# Minibinder edits against a TIGR02293 family antitoxin

The target was the toxin-antitoxin system antitoxin component, TIGR02293 family, from Bacteroidota.

Target sequence: MIFWTNYVILEDNLPISVMAKKSSKVSEPAIASYGKAVFSIDSILNMDSGFFDEPLTRVDTFRDGLRKESFESLKAIAGLDYNTLAGALGISAKTIQRKEVFDTIQSEKMFELAELYAMGISYFGLEGFRRWMERPLFSIGNRKPLDLIDVSEGLDILKSEIMRLQHGIAV

Starting minibinder sequence: SEEERRKDKEQDRFERELVKDLEKIEEEFRKKKEAGDGDAEKAAKEATSRATSKFIEQVMALARQ

Predicted complex (target, then binder):
Amino acid sequence: MIFWTNYVILEDNLPISVMAKKSSKVSEPAIASYGKAVFSIDSILNMDSGFFDEPLTRVDTFRDGLRKESFESLKAIAGLDYNTLAGALGISAKTIQRKEVFDTIQSEKMFELAELYAMGISYFGLEGFRRWMERPLFSIGNRKPLDLIDVSEGLDILKSEIMRLQHGIAV
Amino acid sequence: SEEERRKDKEQDRFERELVKDLEKIEEEFRKKKEAGDGDAEKAAKEATSRATSKFIEQVMALARQ
């Protein structure tokens, strides 16, 4: 459960989607509570609130390609340098300087990264998740999470790690 | 290059400015939540959006130099 359940009061005509409220949860730090309230995939990619709510909008957006403003916003919020983020997208440092539009695969990767950061910031807070991404983790063979962001399987592993933390499993 | 270093230093300054802005917004969020202000989340979202938009404008303007 959680804060959504308080927002979505159980009415006859509303989904009962988190109604088994109440797994006990690790207390959120104050920064994590702030981050959960204000950082979404939309804001991380410098889009209007609700921009990605419709799945067909996501399809059209990835086909058209995300723009450099989304890359710069993601980079800044994530605290990454150009080489690290461009490398995760398969883009050279020279190419990224002049790139204005990203192809479909690159755009989908940026969305996946924004999704990861929205999840991580909501749990750790902005600074906390930036540090977590740089810290070697025993659960992934003492690799840094940042070493796993260049392939979708790595992002899935990291999302799974965060979900385990959200449910009270030790780090 | 020297131009690349200059732009990197300016972007670092803009990032530190953004972090300070976000810390201030987070503190205001806490005060409003503690006071029971029902607009705390809306105010924090709007302030964060302004801070990040300012940062992005600064970075994009720098890239055009």
């Amino acid at each position: 459960m959680i804060f959504w359940t308080n927002y979505v009061i159980l009415e006859d005509n509303l989904p009962i989607s988190v109604m088994a409220k109440k797994s006990s949860k690790v207390s959120e730090p104050a920064i994590a509570s702030y981050g959960k309230a204000v950082f979404s995939i939309d804001s991380i990619l410098n889009m209007d609130s609700g921009f990605f709510d419709e799945p067909l909008t996501r399809v059209d957006t990835f086909r058209d390609g995300l723009r450099k403003e989304s890359f710069e916003s993601l980079k800044a919020i994530a605290g990454l340098d150009y080489n690290t983020l461009a490398g995760a997208l398969g883009i050279s440092a020279k190419t990224i300087q002049r790139k204005e539009v990203f192809d479909t695969i690159q755009s989908e990767k940026m969305f996946e990264l924004a999704e990861l950061y929205a999840m991580g910031i909501s749990y750790f807070g902005l600074e906390g998740f930036r540090r977590w991404m740089e810290r070697p983790l025993f659960s992934i063979g003492n690799r840094k999470p940042l070493d796993l962001i260049d392939v979708s399987e790595g992002l899935d592993i990291l999302k799974s790690e965060i979900m385990r933390l959200q449910h009270g499993i030790a780090v | 290059s020297e131009e690349e270093r200059r732009k990197d230093k300016e972007q670092d300054r803009f990032e530190r400015e953004l972090v300070k802005d976000l810390e201030k917004i987070e503190e205001e969020f806490r005060k409003k939540k503690e006071a029971g202000d029902g607009d705390a989340e809306k105010a924090a979202k709007e302030a964060t959006s302004r801070a990040t938009s300012k940062f992005i404008e600064q970075v994009m303007a720098l890239a055009r130099q």

All structures and outcomes here came from prediction, not measurement.

## The charged patch and the Tyr34 region of the target

The first trial, p.Ile56Arg in binder helix 2, ranked far lower than the starting design. Ile56 had rested against target Glu69, Glu72 and Ser73, whereas the arginine variant could not be placed reliably. Despite the nearby acids, this site may have suited a compact hydrophobic side chain more than a long, positive one.

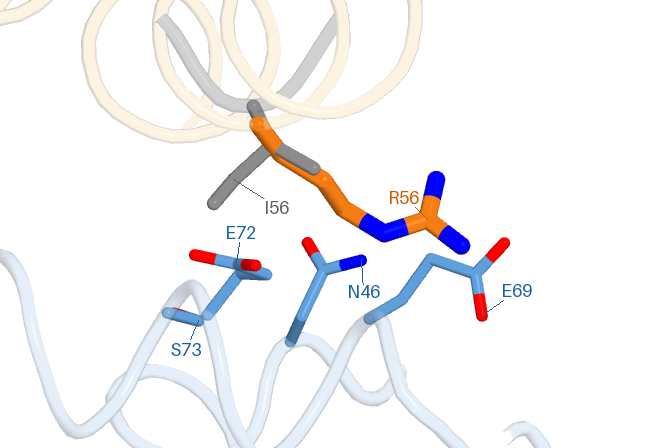
Binder p.Ile56Arg overlaid on the earlier pose, with the old side chain gray, the new one orange, and target Asn46, Glu69, Glu72 and Ser73 blue. Each close-up shows one of several predicted models, with close polar atoms joined by dashes; only those that persist from model to model count as bonds in the text.

With p.Gln11Met in helix 1, predicted affinity decreased. Gln11 had only grazed target Glu72, Lys75 and Tyr82, and the variant's position was uncertain. Methionine probably had little to offer these hydrogen-bonding groups.

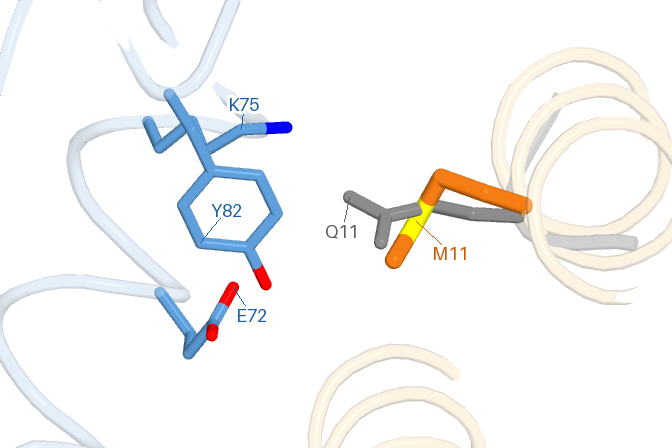
Binder p.Gln11Met overlaid on the earlier pose, beside target Glu72, Lys75 and Tyr82.

The helix 1 edit p.Glu26Asp was predicted to bind worse, so the starting design remained the current lead. Glu26 had lain against target Tyr34. Aspartate kept the charge on a shorter side chain, but no dependable structure showed how that affected the contact.

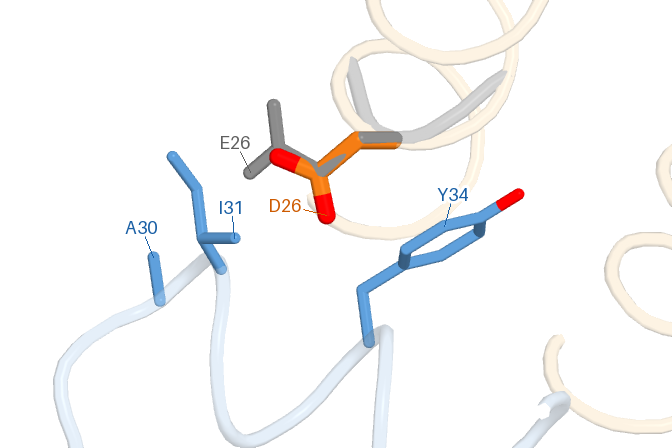
Binder p.Glu26Asp overlaid on the earlier pose, near target Ala30, Ile31 and Tyr34.

The p.Gln11His variant ranked far higher and became the current lead. Where glutamine had made only glancing contact, histidine hydrogen-bonded to target Glu72 and Tyr82 and leaned against the tyrosine. Its compact ring can both donate and accept hydrogen bonds, which plausibly suited this polar patch. The whole binder also shifted: its Glu15 met target Ala76 and approached the like-charged Glu72, and its Leu22 reached target Leu126. Binder Ile25, Arg30 and Lys45 lost their respective contacts with target Tyr34, Ala30 and Val38.

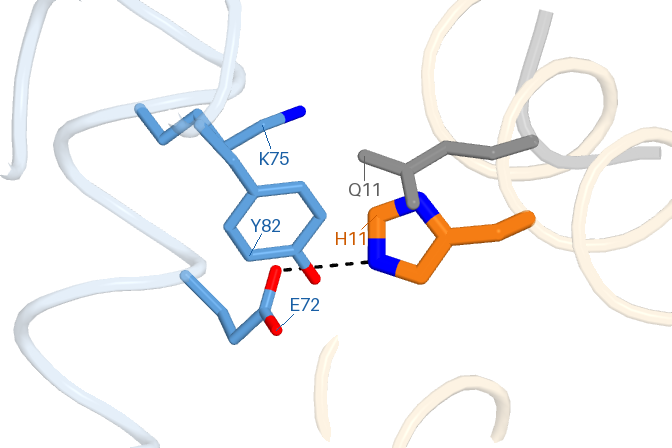
Binder p.Gln11His with target Glu72, Lys75 and Tyr82.

## The surface around target Val38

The modelled interaction got much weaker with p.Thr48Arg in helix 2. In the current lead, Thr48 hydrogen-bonded to the backbone of target Val38 and sat against Phe39. The variant had no trustworthy placement, perhaps because arginine was too large to lie so close to the target's main chain.

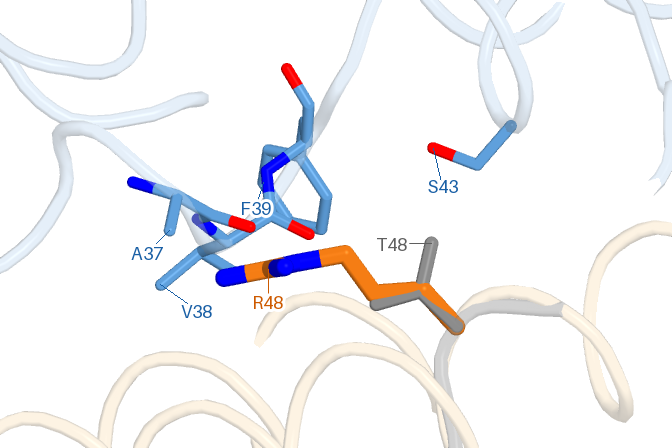
Binder p.Thr48Arg overlaid on the earlier pose, with target Ala37, Val38, Phe39 and Ser43.

Predicted affinity was about unchanged by p.Phe29Ala in helix 1, and the edit was not kept. The phenyl ring had contacted target Tyr34 and Val38, while alanine just brushed Val38. Elsewhere, binder Val19 gained a contact with target Arg130. The large ring appeared dispensable in this design.

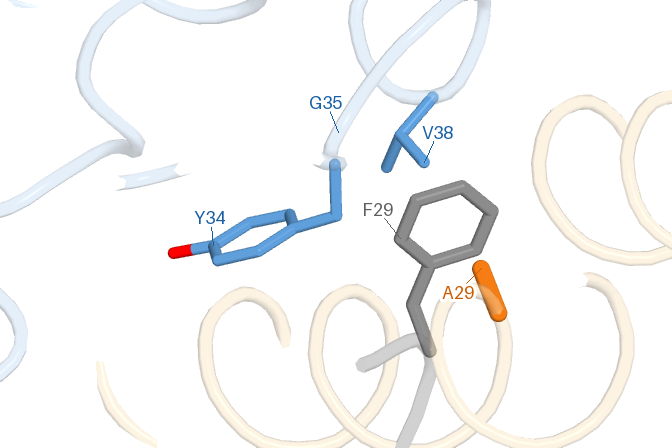
Binder p.Phe29Ala near target Tyr34, Gly35 and Val38.

## The polar surface at target Asn46, Glu72 and Tyr82

Back in helix 2, p.Ile56Met was predicted to bind much worse. Methionine kept isoleucine's contacts with target Asn46, Glu69 and Glu72 but not Ser73. Binder Thr52 also lost its hydrogen bond to target Asn46, and binder Val59 left target Glu72. Together with the arginine result, this suggested that isoleucine's short, branched shape mattered and that hydrophobicity alone was not enough.

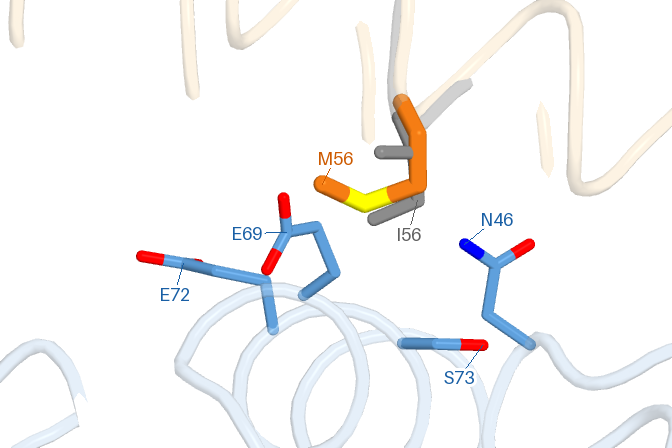
Binder p.Ile56Met among target Asn46, Glu69, Glu72 and Ser73.

Predicted affinity decreased sharply with p.His11Phe. Histidine had hydrogen-bonded to target Glu72 and Tyr82, and no reliable arrangement emerged for the variant. Phenylalanine retained an aromatic ring but lacked the nitrogens, which pointed to the polar bonds as the important feature.

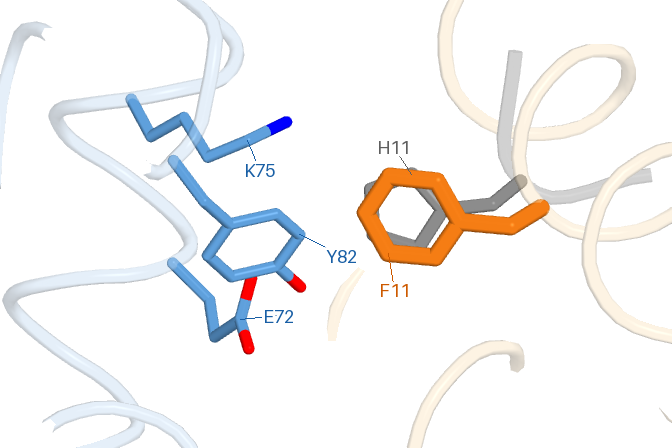
Binder p.His11Phe with target Glu72, Lys75 and Tyr82.

At the same position, p.His11Lys ranked far lower than the current lead. Lysine still hydrogen-bonded to target Tyr82 but lost the packing against it and the bond to Glu72. Binder Phe29 moved from target Tyr34 to Lys36, binder Glu41 left target Ala37, and binder Glu15 drew away from target Glu72. A flexible, positive side chain apparently could not reproduce histidine's geometry.

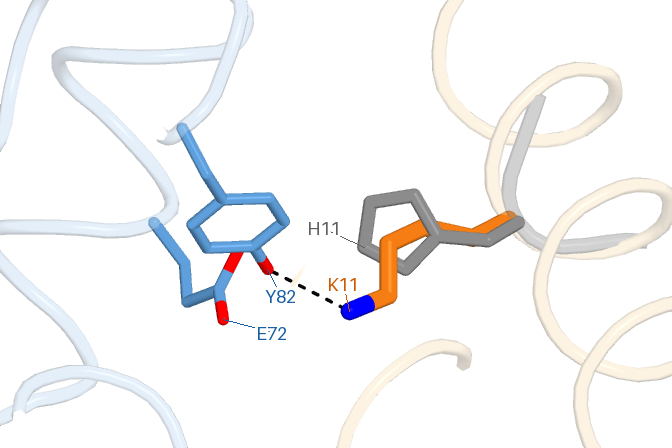
Binder p.His11Lys beside target Glu72 and Tyr82, with the old binder overlaid on the new pose.

The helix 2 edit p.Thr52Asn made the modelled interaction weaker. Threonine had hydrogen-bonded to target Asn46, whereas asparagine only rested against that residue and bonded to the backbone of target Ser43. The new hydrogen bond seemed not to make up for the old one.

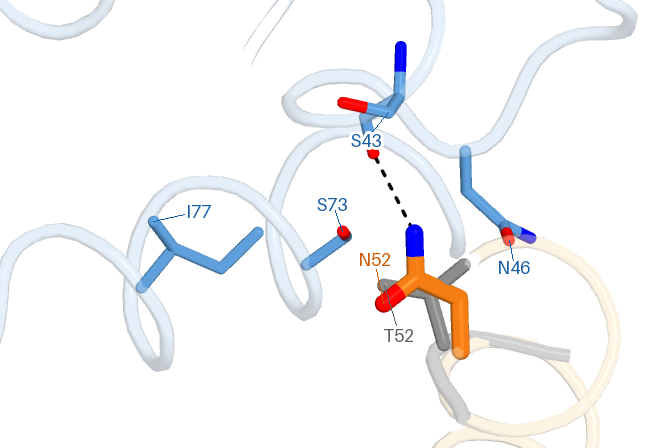
Binder p.Thr52Asn with target Ser43, Asn46, Ser73 and Ile77.

## The hydrophobic patch at target Phe39 and Leu126

With p.Glu26Ala, predicted affinity increased greatly, and the design carrying both His11 and Ala26 became the current lead. Glutamate had contacted target Phe39, Gly125 and Leu126, hydrogen-bonding to the Leu126 backbone. Alanine settled against target Val38 instead. Binder Leu22 moved from target Leu126 to Val38 and binder Glu23 picked up Leu126, while binder Phe29 and Glu41 left target Tyr34 and Ala37, respectively.

Removing a carboxylate from this largely nonpolar surface may have been worth more than the lost hydrogen bond. That reading also fitted aspartate, which had shortened the side chain but kept the charge, although it was tried before the binder shifted.

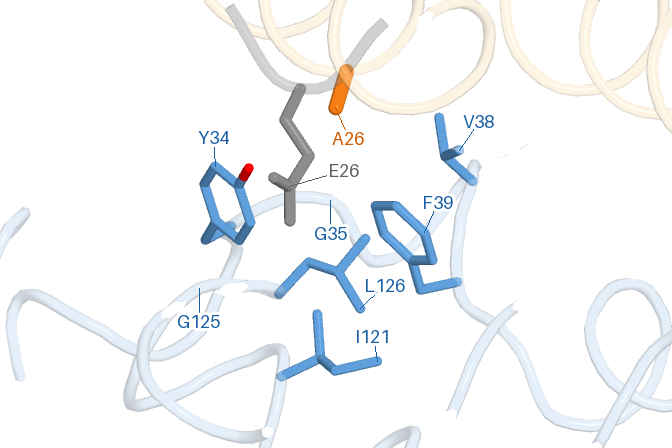
Binder p.Glu26Ala with target residues including Tyr34, Val38, Phe39, Gly125 and Leu126.

One turn away on helix 1, p.Leu22Ile ranked far lower. Leucine had nestled among target Val38, Phe39 and Ile77, but isoleucine touched Tyr34 and Phe39. Binder Ile25 lost target Val38, although binder Phe29 and Glu41 regained target Tyr34 and Ala37. Moving the branch closer to the backbone probably spoiled the fit, even with size and hydrophobicity preserved.

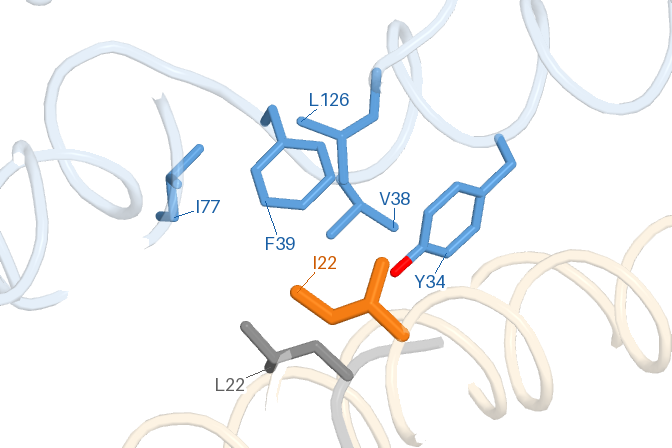
Binder p.Leu22Ile among target Tyr34, Val38, Phe39, Ile77 and Leu126.

## The target's acidic side and its Tyr34 to Phe39 stretch

Tried again, now alongside Ala26, p.His11Phe was predicted to bind much worse. In the current lead, His11 hydrogen-bonded only to target Glu72, a bond that phenylalanine could not make. The variant's placement was again uncertain, consistent with a need for histidine's polar ring even without the Tyr82 bond.

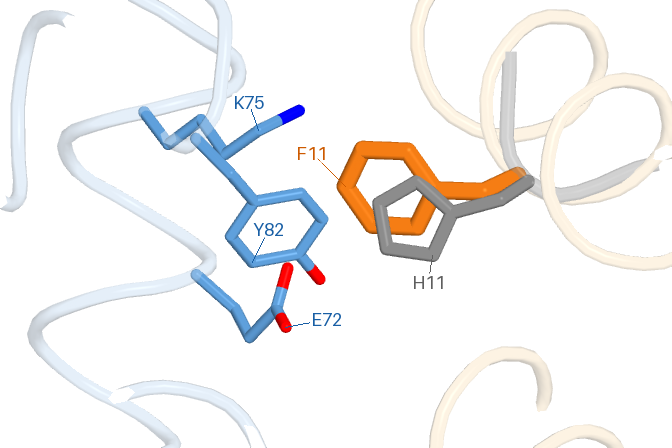
Binder p.His11Phe overlaid on the earlier pose, near target Glu72, Lys75 and Tyr82.

In helix 2, p.Ala44Tyr brought a large decrease in predicted affinity. Alanine had only skimmed target Ala37 and Val38, and the tyrosine variant gave no convincing complex. The light contact may have left too little room for a bulky ring.

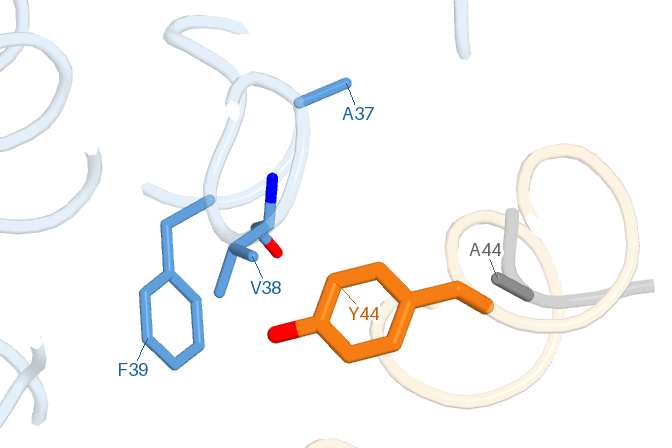
Binder p.Ala44Tyr overlaid on the earlier pose, beside target Ala37, Val38 and Phe39.

Near the end of helix 2, p.Met60His ranked about level with the current lead and was not carried forward. Histidine preserved methionine's contact with target Glu69 and added a hydrogen bond to it, while binder Arg30 reached target Tyr34. The contacts did not explain why these additions brought no clear gain.

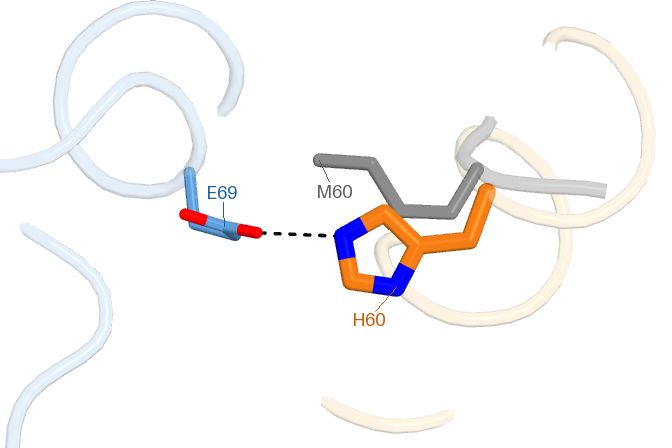
Binder p.Met60His next to target Glu69.

After p.Leu22Val, the modelled interaction got far weaker. Valine contacted target Tyr34 and Phe39, and its backbone hydrogen-bonded to Tyr34, but leucine's contacts with Val38 and Ile77 were gone. Binder Ile25 and Ala26 also lost target Val38, and binder Thr52 lost its bond to target Asn46. Like isoleucine, valine branches next to the backbone, and it seemed to lack the shape needed to span this patch.

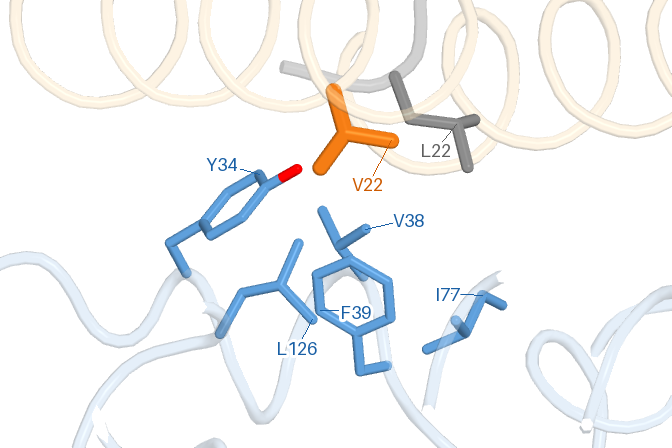
Binder p.Leu22Val among target Tyr34, Val38, Phe39, Ile77 and Leu126.

## The interface as a whole

The best design carried p.Gln11His and p.Glu26Ala. It ranked far higher than the start, and its interface was predicted with confidence.

Final sequence: SEEERRKDKEHDRFERELVKDLEKIAEEFRKKKEAGDGDAEKAAKEATSRATSKFIEQVMALARQ

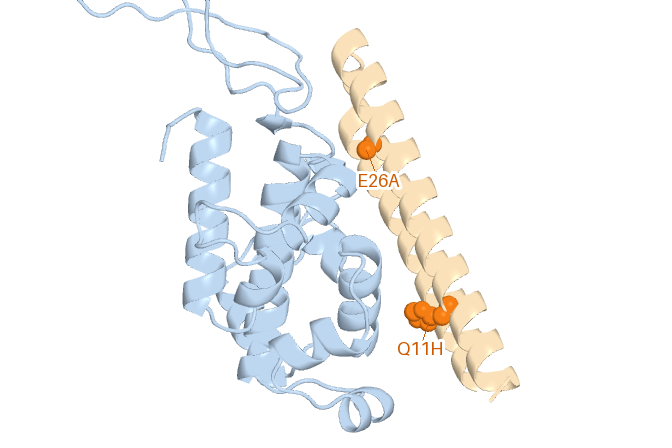
The final complex, with the target pale blue, the binder pale orange, and the side chains from p.Gln11His and p.Glu26Ala as orange spheres.

On binder helix 1, the predictions favored histidine at 11 to hydrogen-bond with target Glu72, leucine at 22 to span target Val38, Phe39 and Ile77, and a small, uncharged alanine at 26 against Val38. Binder Glu15 also formed a salt bridge with target Lys75, though no trial tested it.

On helix 2, they favored compact side chains: alanine at 44, threonine at 48 against target Val38, threonine at 52 bonded to target Asn46, and isoleucine at 56 against target Glu69. Binder positions 29 and 60 each tolerated the one replacement tried.

The predictions argued against bulk at binder positions 44 and 48, long side chains at 56, an acid at 26, asparagine at 52, isoleucine or valine at 22, and nonpolar or flexible substitutes for His11. Near the target's acids, they favored close fit and well-placed hydrogen bonds over simply adding positive charge.